# Computed effects of VH and VL edits in an Fv against the Hemophilus-specific protein

The target is the Hemophilus-specific protein from Bibersteinia trehalosi.

Target sequence: MMKTTNEEKILYEVVSRDDGYSELECTLDYHITSLRSYISPFERKTGVRLLHERTKTENGKRYTRYLCDTAKIAESVIDYLNRKSAKRGGIAFSPTQKQMILNRYTNA

Starting Fv: VH: EVQLVESGGGLVQPGGSLRLSCSASGFTVNDYGMHWVRQVPGKGLVWISFTFDNDKYIAYADSVRGRFIISRDNAKNTLYLEMNNLRGEDTAVYYCARRYGLTLDWGQGTLVTVSS VL: DIQLTQSPDSLAVSLGERATINCKSSQSLLSNIYGQNRLNWYQQRPGQPPRLLIHWASTRASGVPDRFSGSGFGTDFTLTITSLQAEDVAIYYCQQFRDIYATFGQGTKLEIK

In silico complex, binder last:
Amino acid sequence: MMKTTNEEKILYEVVSRDDGYSELECTLDYHITSLRSYISPFERKTGVRLLHERTKTENGKRYTRYLCDTAKIAESVIDYLNRKSAKRGGIAFSPTQKQMILNRYTNA
Amino acid sequence: EVQLVESGGGLVQPGGSLRLSCSASGFTVNDYGMHWVRQVPGKGLVWISFTFDNDKYIAYADSVRGRFIISRDNAKNTLYLEMNNLRGEDTAVYYCARRYGLTLDWGQGTLVTVSS
Amino acid sequence: DIQLTQSPDSLAVSLGERATINCKSSQSLLSNIYGQNRLNWYQQRPGQPPRLLIHWASTRASGVPDRFSGSGFGTDFTLTITSLQAEDVAIYYCQQFRDIYATFGQGTKLEIK
């Protein structure tokens, strides 16, 4: 039995959300407190560069949000996840789901 | 068994202040995202505030920002909502809720009435 | 911000009949590789706090009768109650958990005709 890795869970959330994914949400969703430790190695090994957006809580504490700011970046992440899933006989995004995500970047 | 018990509601005049408490048992408040949600009598549920991770992460709905302060006391395992400059539109039942994974656990609520 | 709009605002349904409540999201709630959507349904009976009925759009919570079912994908979701019973008189809310905010639909009041 093969399960999705933390990297896959994180990247799926990053590309699926039109406003990206943050350390806060990742901690609440998955109890993973070190989101950067998955993003940085991914960026280095693939050359895919996510947008790193600093944001603040209302009491001034800073954290980072990661998002795909272009369709090209989003497609790269989707294809990466599909390749990882294919090694387990699965698929991360169907062609329909992929197109729904990429369509977010049209008509801007 | 998870329990959330709100208290501190009551009648207050416009412009007044009130502090709500939510005593938690069966879990440690600081380990979870905690919310306040309110409900005007006969109306729907409206999210108003969130805190997580020793108050590192705090958020408010626009309607209460600058007037309400969410906080907690880890030693008492209690969540608070300090409500200032209260208005008639703040009249509601106030619920404390714990985010558990992808769902919410609710208290019974406490009524706040803002009336002259 | 994610907004949820329910329809209808209220409905009256005869005992034993079927009730259908819709929830529309301003943004897609699709979340993971299993095609799951981050949407909950809550029931609130008079004088009680909300009770979880459905999570992940279609999965019944523990202890919820099978006459309650959820469906939907992306931005459009439906709660269906078959064989309506007197105890089902309540207000029903959809709620999203795609972000940190616990955004709710405005509620749908269900009454017995």

Structures and changes in binding alike are computed, not measured: each change reflects how a structure prediction model scores that variant's interface. Residues are numbered sequentially along each chain.

## VL R38K/D99N

The first mutant carries two light-chain edits. R38, in CDR-L1, forms salt bridges with target E13 and D29 while lying close to the like-charged target R17. D99, in CDR-L3, only grazes R17. The edits keep the positive charge at 38 and remove the negative charge at 99.

This mutant is predicted to bind better than the starting Fv and becomes the running best. K38 retains both salt bridges, and also the nearness to R17. N99 now lies near target E25, though it hardly touches it, and VL Y34 gains packing on target T4. A neutral side chain probably sits more easily beside the acidic E25 than an aspartate would, but the two edits come together and their shares cannot be separated.

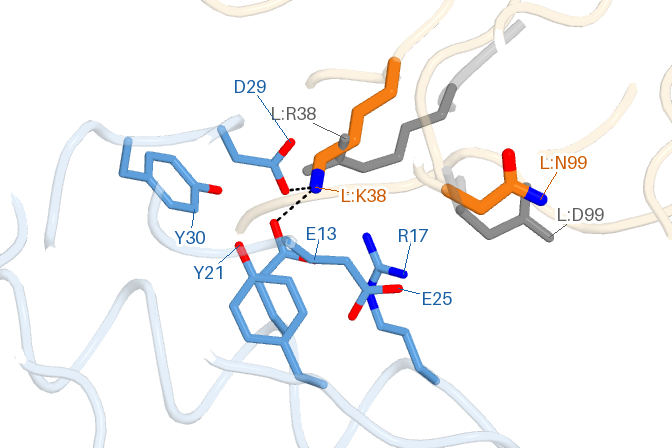
VL R38K/D99N, with the old side chains in gray, the new ones in orange and target residues, including E13, R17, E25 and D29, in blue. Throughout, dashed lines are the polar contacts of just the one model drawn; the discussion ignores those that don't recur across predictions.

## VH D55T/R99F

Both edits are in the heavy chain. D55, in CDR-H2, uses its backbone to hydrogen-bond target N59. R99, in CDR-H3, packs against target L28 and forms a salt bridge with target D29. Threonine and phenylalanine replace them, so both side chains lose their charge.

A large predicted loss follows, and the running best stays as it is. The model does not settle on a reliable placement for this mutant, so its new contacts cannot be read. Phenylalanine could still offer a greasy surface to L28, but it cannot pair with the charge of D29, which may be part of the cost. The D55T edit could contribute too.

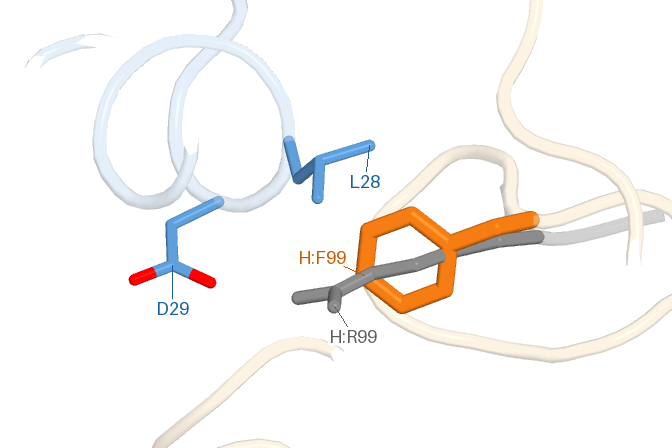
VH R99F laid onto the earlier design's pose, near target L28 and D29.

## VL Y34W

This single edit exchanges one large aromatic residue for another in CDR-L1. In the running best, the Y34 side chain hydrogen-bonds to the backbone of target M2 and packs on target T4.

Predicted binding is essentially unchanged, so the edit is not carried forward. W34 still packs on T4, but the hydrogen bond to M2 is gone. The likely reading is that a broad aromatic surface does most of the work here, and that the bond to M2 adds little.

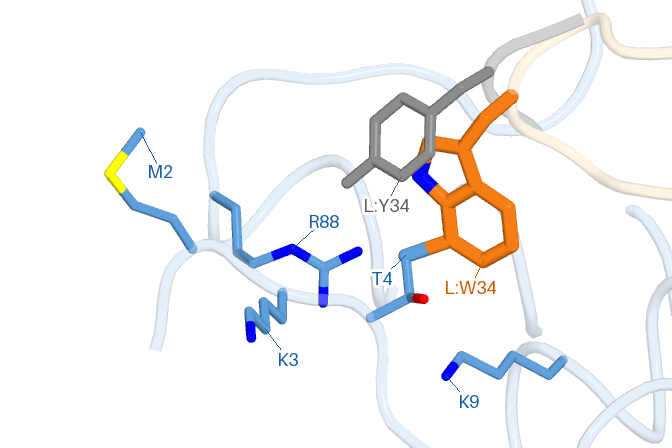
VL Y34W beside target M2, K3, T4, K9 and R88.

## VL L30F/N32E

Two CDR-L1 positions change together. L30 lightly brushes target Y12 and Q97, while N32 hydrogen-bonds to Y12 through its backbone. The edits put a larger aromatic ring at 30 and a negative charge at 32.

The mutant is predicted to bind far worse, and the running best is kept. No dependable arrangement of the complex emerges, which leaves the fate of both contacts unknown. Extra bulk at 30 or the new charge at 32 could each be at fault, and this pair cannot say which.

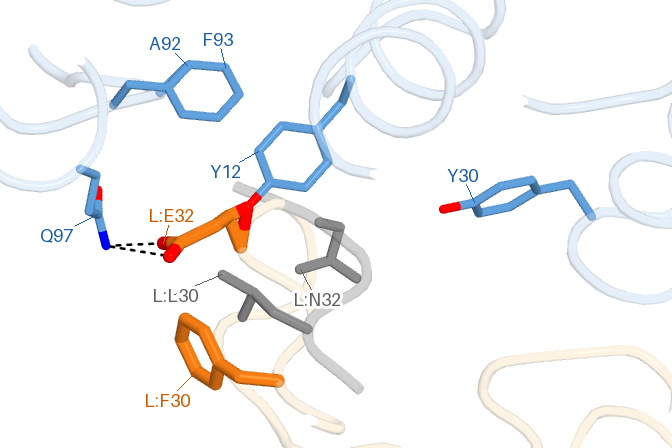
VL L30F/N32E, with target Y12, Y30, A92, F93 and Q97.

## VL L29H/L30V

Here L29, which has no lasting contact with the target, becomes histidine, and L30, with its light touch on target Y12 and Q97, becomes the smaller valine. Both lie in CDR-L1.

The result is a predicted gain, and both edits are carried forward in a new running best. The edited residues themselves show little: H29 still makes no steady contact, and V30 merely skims target S16. The changes lie elsewhere. VH Y32 now packs on target H31, and VL N99 both packs on E25 and hydrogen-bonds to it through its backbone. In exchange, VH K56 loses its backbone hydrogen bond to target T57, VH I58 its packing on N59, and VL N32 its backbone bond to Y12. With contacts both won and lost, the cause of the gain remains unclear.

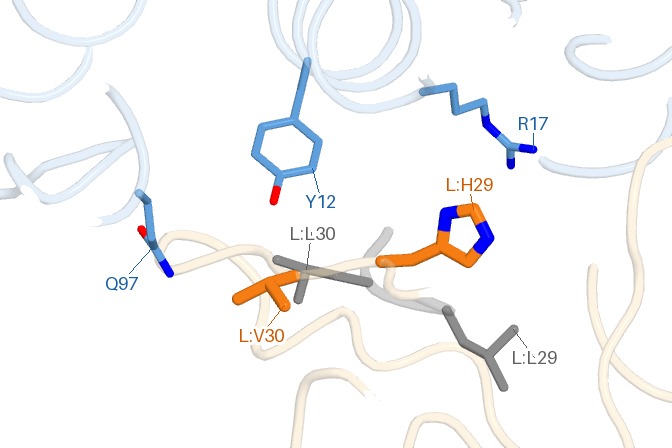
VL L29H/L30V, with target Y12, R17 and Q97.

## VH Y57K/VL N99R

One edit falls on each chain. VH Y57, in CDR-H2, packs on target L24 and T57. VL N99, in CDR-L3, packs on target E25 and hydrogen-bonds to it through its backbone. Both positions receive a positive charge.

Predicted binding drops sharply, and neither edit is kept. Yet the contacts look plentiful: K57 still packs on L24 and T57, while R99 in VL packs on target D19, E25 and R65 and forms salt bridges with D19 and E25. It also comes close to R65, a like charge. New salt bridges evidently do not rescue this mutant; one possible reason is that lysine is a poor stand-in for an aromatic ring against the greasy L24.

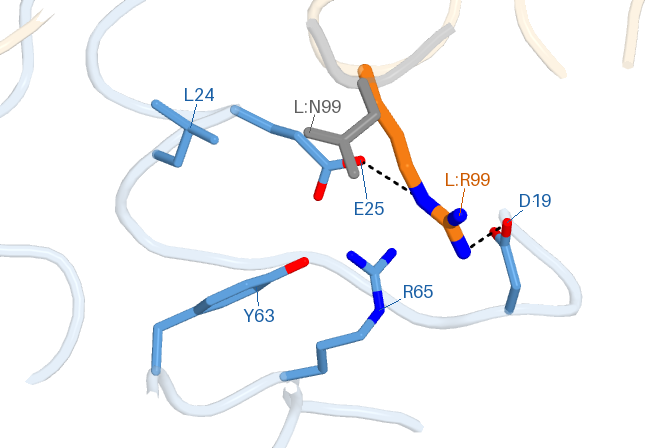
VL N99R among target D19, L24, E25, Y63 and R65.

## VH R99P/VL N32D

VH R99 again holds its place on target L28 and its salt bridge with D29. VL N32, at this stage, has no steady target contact. The first becomes proline, the second aspartate.

This mutant is predicted to bind much worse, so the running best stands. Its pose is too uncertain for contacts to be compared. Proline carries no charge to answer D29, which probably hurts, though the aspartate at 32 cannot be cleared of blame.

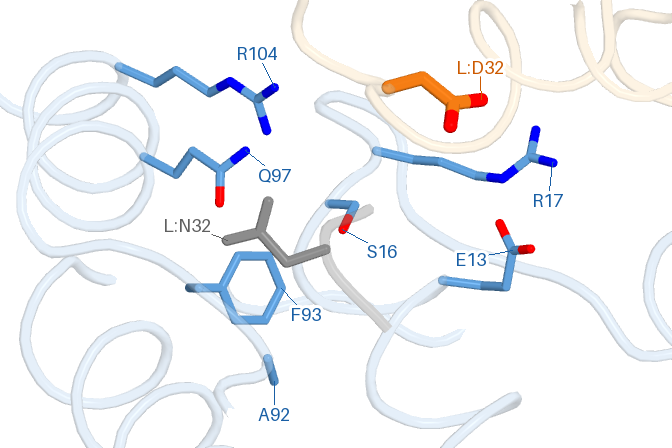
VL N32D laid onto the earlier design's pose, near target residues including E13, S16, R17, F93 and Q97.

## VH F52M/R99Q

F52, in CDR-H2, packs on target L24, T27 and L28; R99 packs on L28 and pairs with D29. Methionine at 52 keeps a greasy side chain, while glutamine at 99 keeps polarity without the charge.

A predicted loss results, smaller than those of the other replacements tried so far at VH 99, and the edits are dropped. M52 touches the same three residues as before. Q99 still packs on L28, but its salt bridge with D29 is gone. VL N99 picks up a hydrogen bond to target S22, whereas VH D55 loses its backbone bond to N59. The missing charge pair with D29 is the plainest candidate for the loss, although the methionine may also play a part.

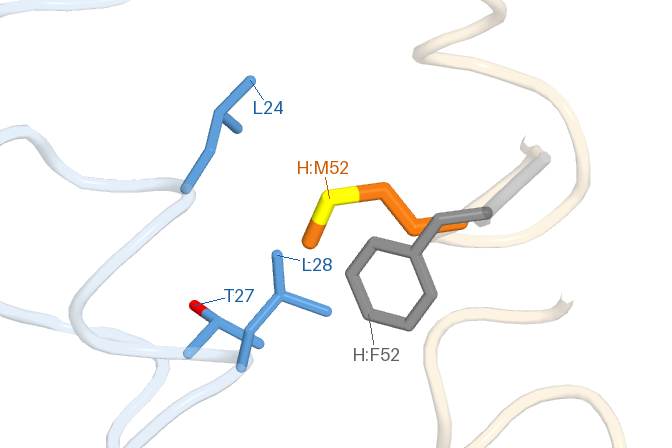
VH F52M against target L24, T27 and L28.

## VH G33A

This lone edit adds a single methyl group in CDR-H1, where G33 just grazes target L28.

The mutant is predicted to bind worse and does not replace the running best. A33 has the same slight contact with L28, but its surroundings change: VH Y32 no longer packs on target H31, and VH F50 comes away from L28. Packing by VH R65 on target E58 is a new contact that does not make up the difference. Even a small addition may crowd this spot and disturb its neighbors.

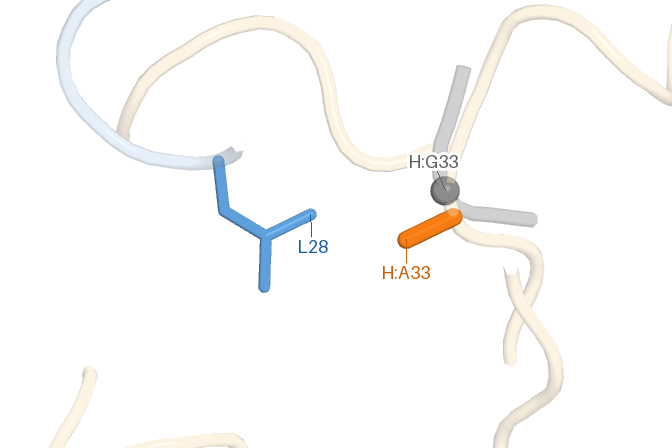
VH G33A beside target L28.

## VL Q36K/N99D

Q36, in CDR-L1, lightly touches target Y12, E13 and Y30. N99, in CDR-L3, packs on E25 and bonds to it through its backbone. Lysine and aspartate take their places, the latter restoring the residue found at 99 in the starting Fv.

Binding is predicted to worsen, and the running best is retained. K36 has no steady contact. D99, by contrast, gathers several: hydrogen bonds to target S22 and Y63, packing on E25 and Y63, and a salt bridge with target R65, with its backbone bond to E25 intact. VH Y60 also gains packing on E58. Set against these is the like charge of E25 close by, a possible reason that the added contacts bring no benefit. The Q36K edit may matter as well.

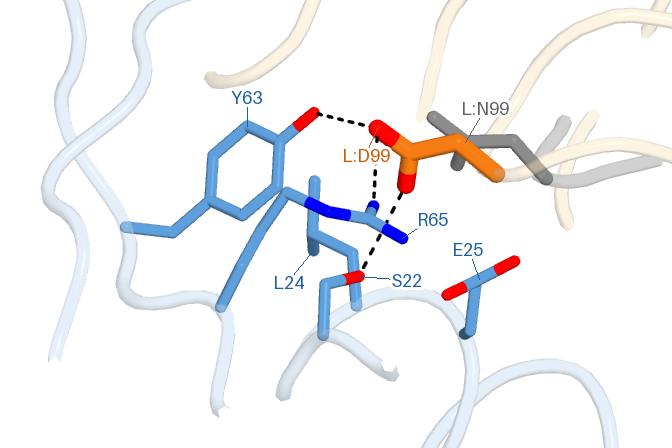
VL N99D with target S22, L24, E25, Y63 and R65.

## VH Y57W/VL I100L

Both edits are conservative. Y57 packs on target L24 and T57, and I100, in CDR-L3, packs on L24. Tryptophan keeps an aromatic ring at the first position, and leucine keeps a greasy side chain at the second.

Even so, the prediction is a loss, and the running best is unchanged. W57 and L100 hold all the contacts of the residues they replace, but the binder as a whole settles differently on the target, and VL N99 loses both its packing on E25 and its backbone bond there. The larger ring or the altered shape at 100 may be what no longer fits; the data do not separate them.

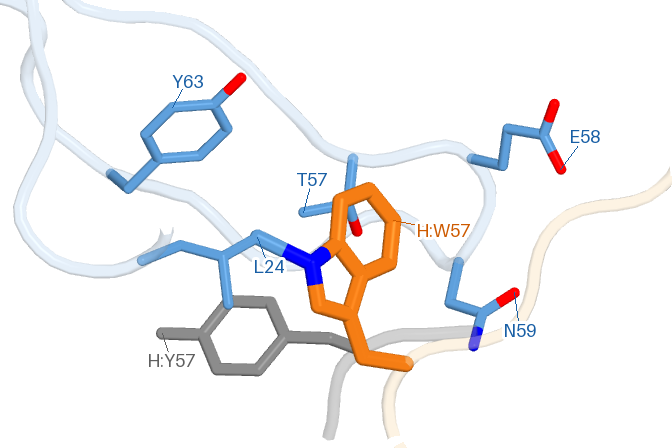
VH Y57W near target L24, T57, E58, N59 and Y63.

## VH F50H/VL R98Y

VH F50, in CDR-H2, packs on target L28. VL R98, in CDR-L3, forms salt bridges with target D18 and D19. Histidine replaces the first and tyrosine the second.

The mutant is expected to bind worse, so neither edit survives. Neither H50 nor Y98 keeps a steady contact with the target. The losses fit simple chemistry: histidine is more polar than phenylalanine beside a leucine, and tyrosine has no positive charge to offer the two aspartates.

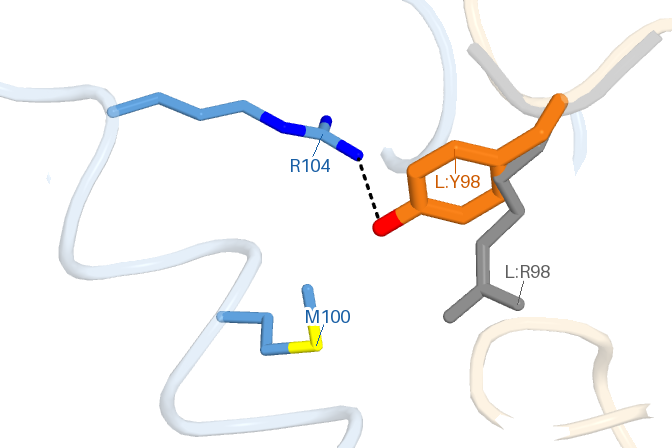
VL R98Y, with the old binder laid onto the new pose, near target M100 and R104.

## VH K56E

K56, in CDR-H2, hydrogen-bonds to target N59 through its backbone and packs on target K61, a residue of like charge. This single edit reverses the charge.

No meaningful change in binding is predicted, and the running best remains. E56 keeps both contacts and adds a salt bridge with K61, while VL N99 loses its backbone hydrogen bond to E25. The new charge pair may be offset by that loss, or may simply be worth little here.

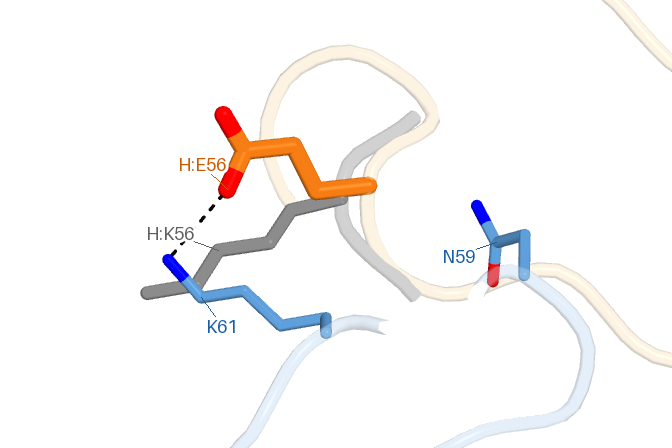
VH K56E with target N59 and K61.

## VH F50Y/VL K38F

F50 packs on target L28, as before. VL K38 forms salt bridges with target E13 and D29 and lies close to R17. Tyrosine adds a polar group at 50, and phenylalanine removes the charge at 38.

A steep predicted loss rules this mutant out. The modelled complex is not dependable enough to show what either new residue touches. Without a positive charge at 38, E13 and D29 lose their partner, a likely contributor, but F50Y may share the blame.

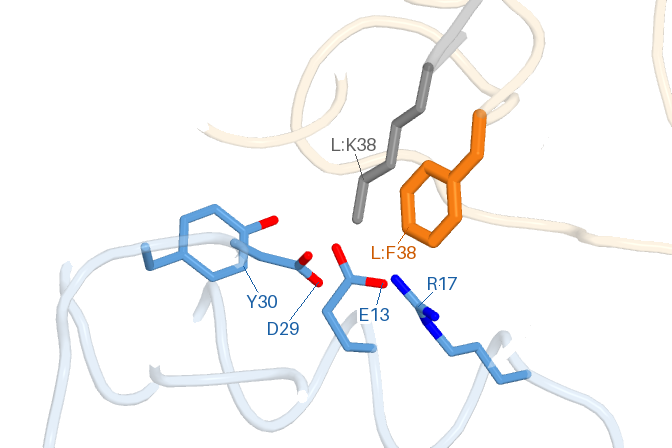
VL K38F near target E13, R17, D29 and Y30.

## VL N37H

N37 lies in CDR-L1 and has no steady contact with the target. Histidine replaces it, alone.

The mutant is predicted to bind far better, and it becomes the running best. H37 does not touch the target either. Instead, VL I33 now packs on target K9, Y12 and E13, while VL N99 gives up its backbone hydrogen bond to E25. Because this edit stands alone, the gain belongs to it, but its effect must be indirect, perhaps through a loop that presents I33 better. The contacts do not show how.

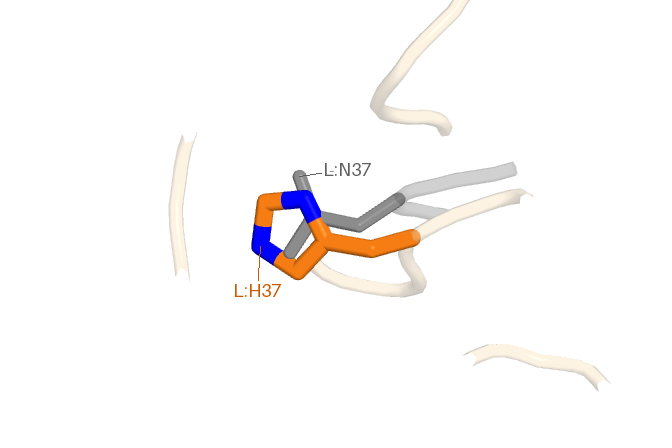
VL N37H, with no target residue close enough to be drawn.

## VL N32Y/I33Q

Two neighbors in CDR-L1 change. N32 now hydrogen-bonds to target Y12, and I33 packs on K9, Y12 and E13. Tyrosine brings bulk at 32, and glutamine brings polarity at 33.

Predicted binding falls heavily, and the running best is kept. The binder shifts on the target: Y32 packs on target M100, Q33 has no steady contact, and VL Y34 leaves E8 and A92. A salt bridge between VL K38 and D29 appears but does not compensate. Replacing a greasy side chain with a polar one probably weakens the packing at 33, though the bulk at 32 could equally have moved the pose.

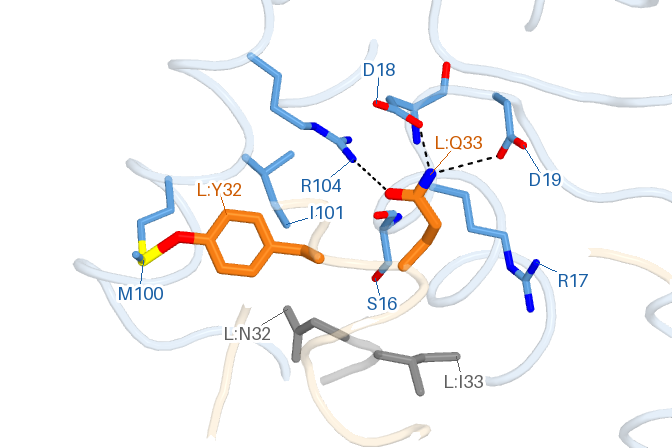
VL N32Y/I33Q, with the old binder laid onto the new pose, near target residues including S16, R17, D18, D19 and M100.

## VH R99M/VL Y34H

VH R99 packs on target L28 and pairs with D29. VL Y34 packs on target T4, E8, Y12 and A92, with a backbone hydrogen bond to Y12. Methionine and histidine take over.

Here too the prediction is a large loss, and the running best is not displaced. The model offers no trustworthy pose from which to read contacts. Methionine might still suit L28 but cannot pair with D29, and histidine has a smaller ring than tyrosine; either could account for the drop.

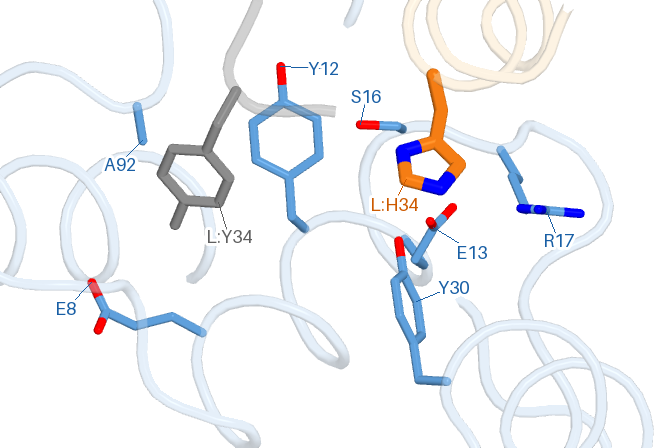
VL Y34H laid onto the earlier design's pose, near target residues including E8, Y12, E13 and A92.

## The best design overall

The best design is the N37H mutant, which carries VL L29H/L30V/N37H/R38K/D99N and an unchanged VH. It is predicted to bind far better than the starting Fv.

Final Fv: VH: EVQLVESGGGLVQPGGSLRLSCSASGFTVNDYGMHWVRQVPGKGLVWISFTFDNDKYIAYADSVRGRFIISRDNAKNTLYLEMNNLRGEDTAVYYCARRYGLTLDWGQGTLVTVSS VL: DIQLTQSPDSLAVSLGERATINCKSSQSHVSNIYGQHKLNWYQQRPGQPPRLLIHWASTRASGVPDRFSGSGFGTDFTLTITSLQAEDVAIYYCQQFRNIYATFGQGTKLEIK

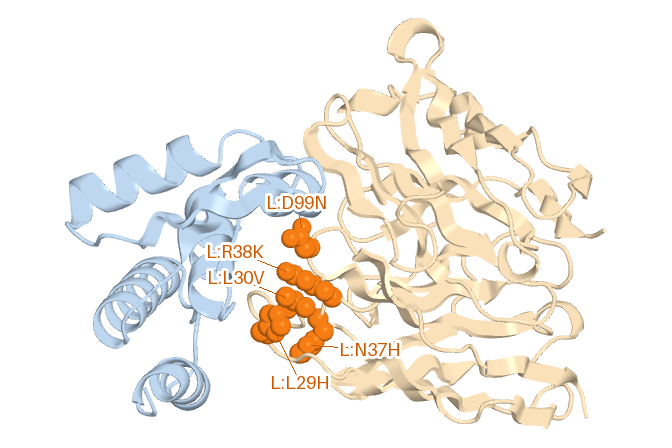
The whole final complex, with the target in pale blue, the binder in pale orange and the side chains that differ from the start as orange spheres.

## What this target wants from a binder

The predictions favor a heavy chain that sets greasy and aromatic side chains against target L24, T27 and L28. VH F50, F52 and Y57 do this, and every replacement tried at them coincides with a loss, though always beside a second edit. VH 33 is best left as glycine, since alanine alone is costly. At VH 99 the favored residue is arginine, which reaches both L28 and D29: phenylalanine, proline, glutamine and methionine all accompany losses, again never alone. VH 56 is tolerant, accepting either charge.

On the light chain, a positive charge at 38 suits E13, and lysine serves well. Arginine at 98 faces D19, and its one replacement goes with a loss. Position 33 appears to want a greasy side chain against K9, Y12 and E13, and position 34 a large aromatic one, with tryptophan about as good as tyrosine. At 32, asparagine is the safest choice, as glutamate, aspartate and tyrosine all appear in failing pairs. At 99, between E25 and R65, neutral asparagine is favored over either charge, even when a charged residue gains salt bridges.

Two cautions remain. More contacts do not guarantee a better prediction, as VL N99R and N99D show in their pairs. And residues that never touch the target can still matter: histidine at VL 37 brings the largest gain, for reasons the contacts leave open.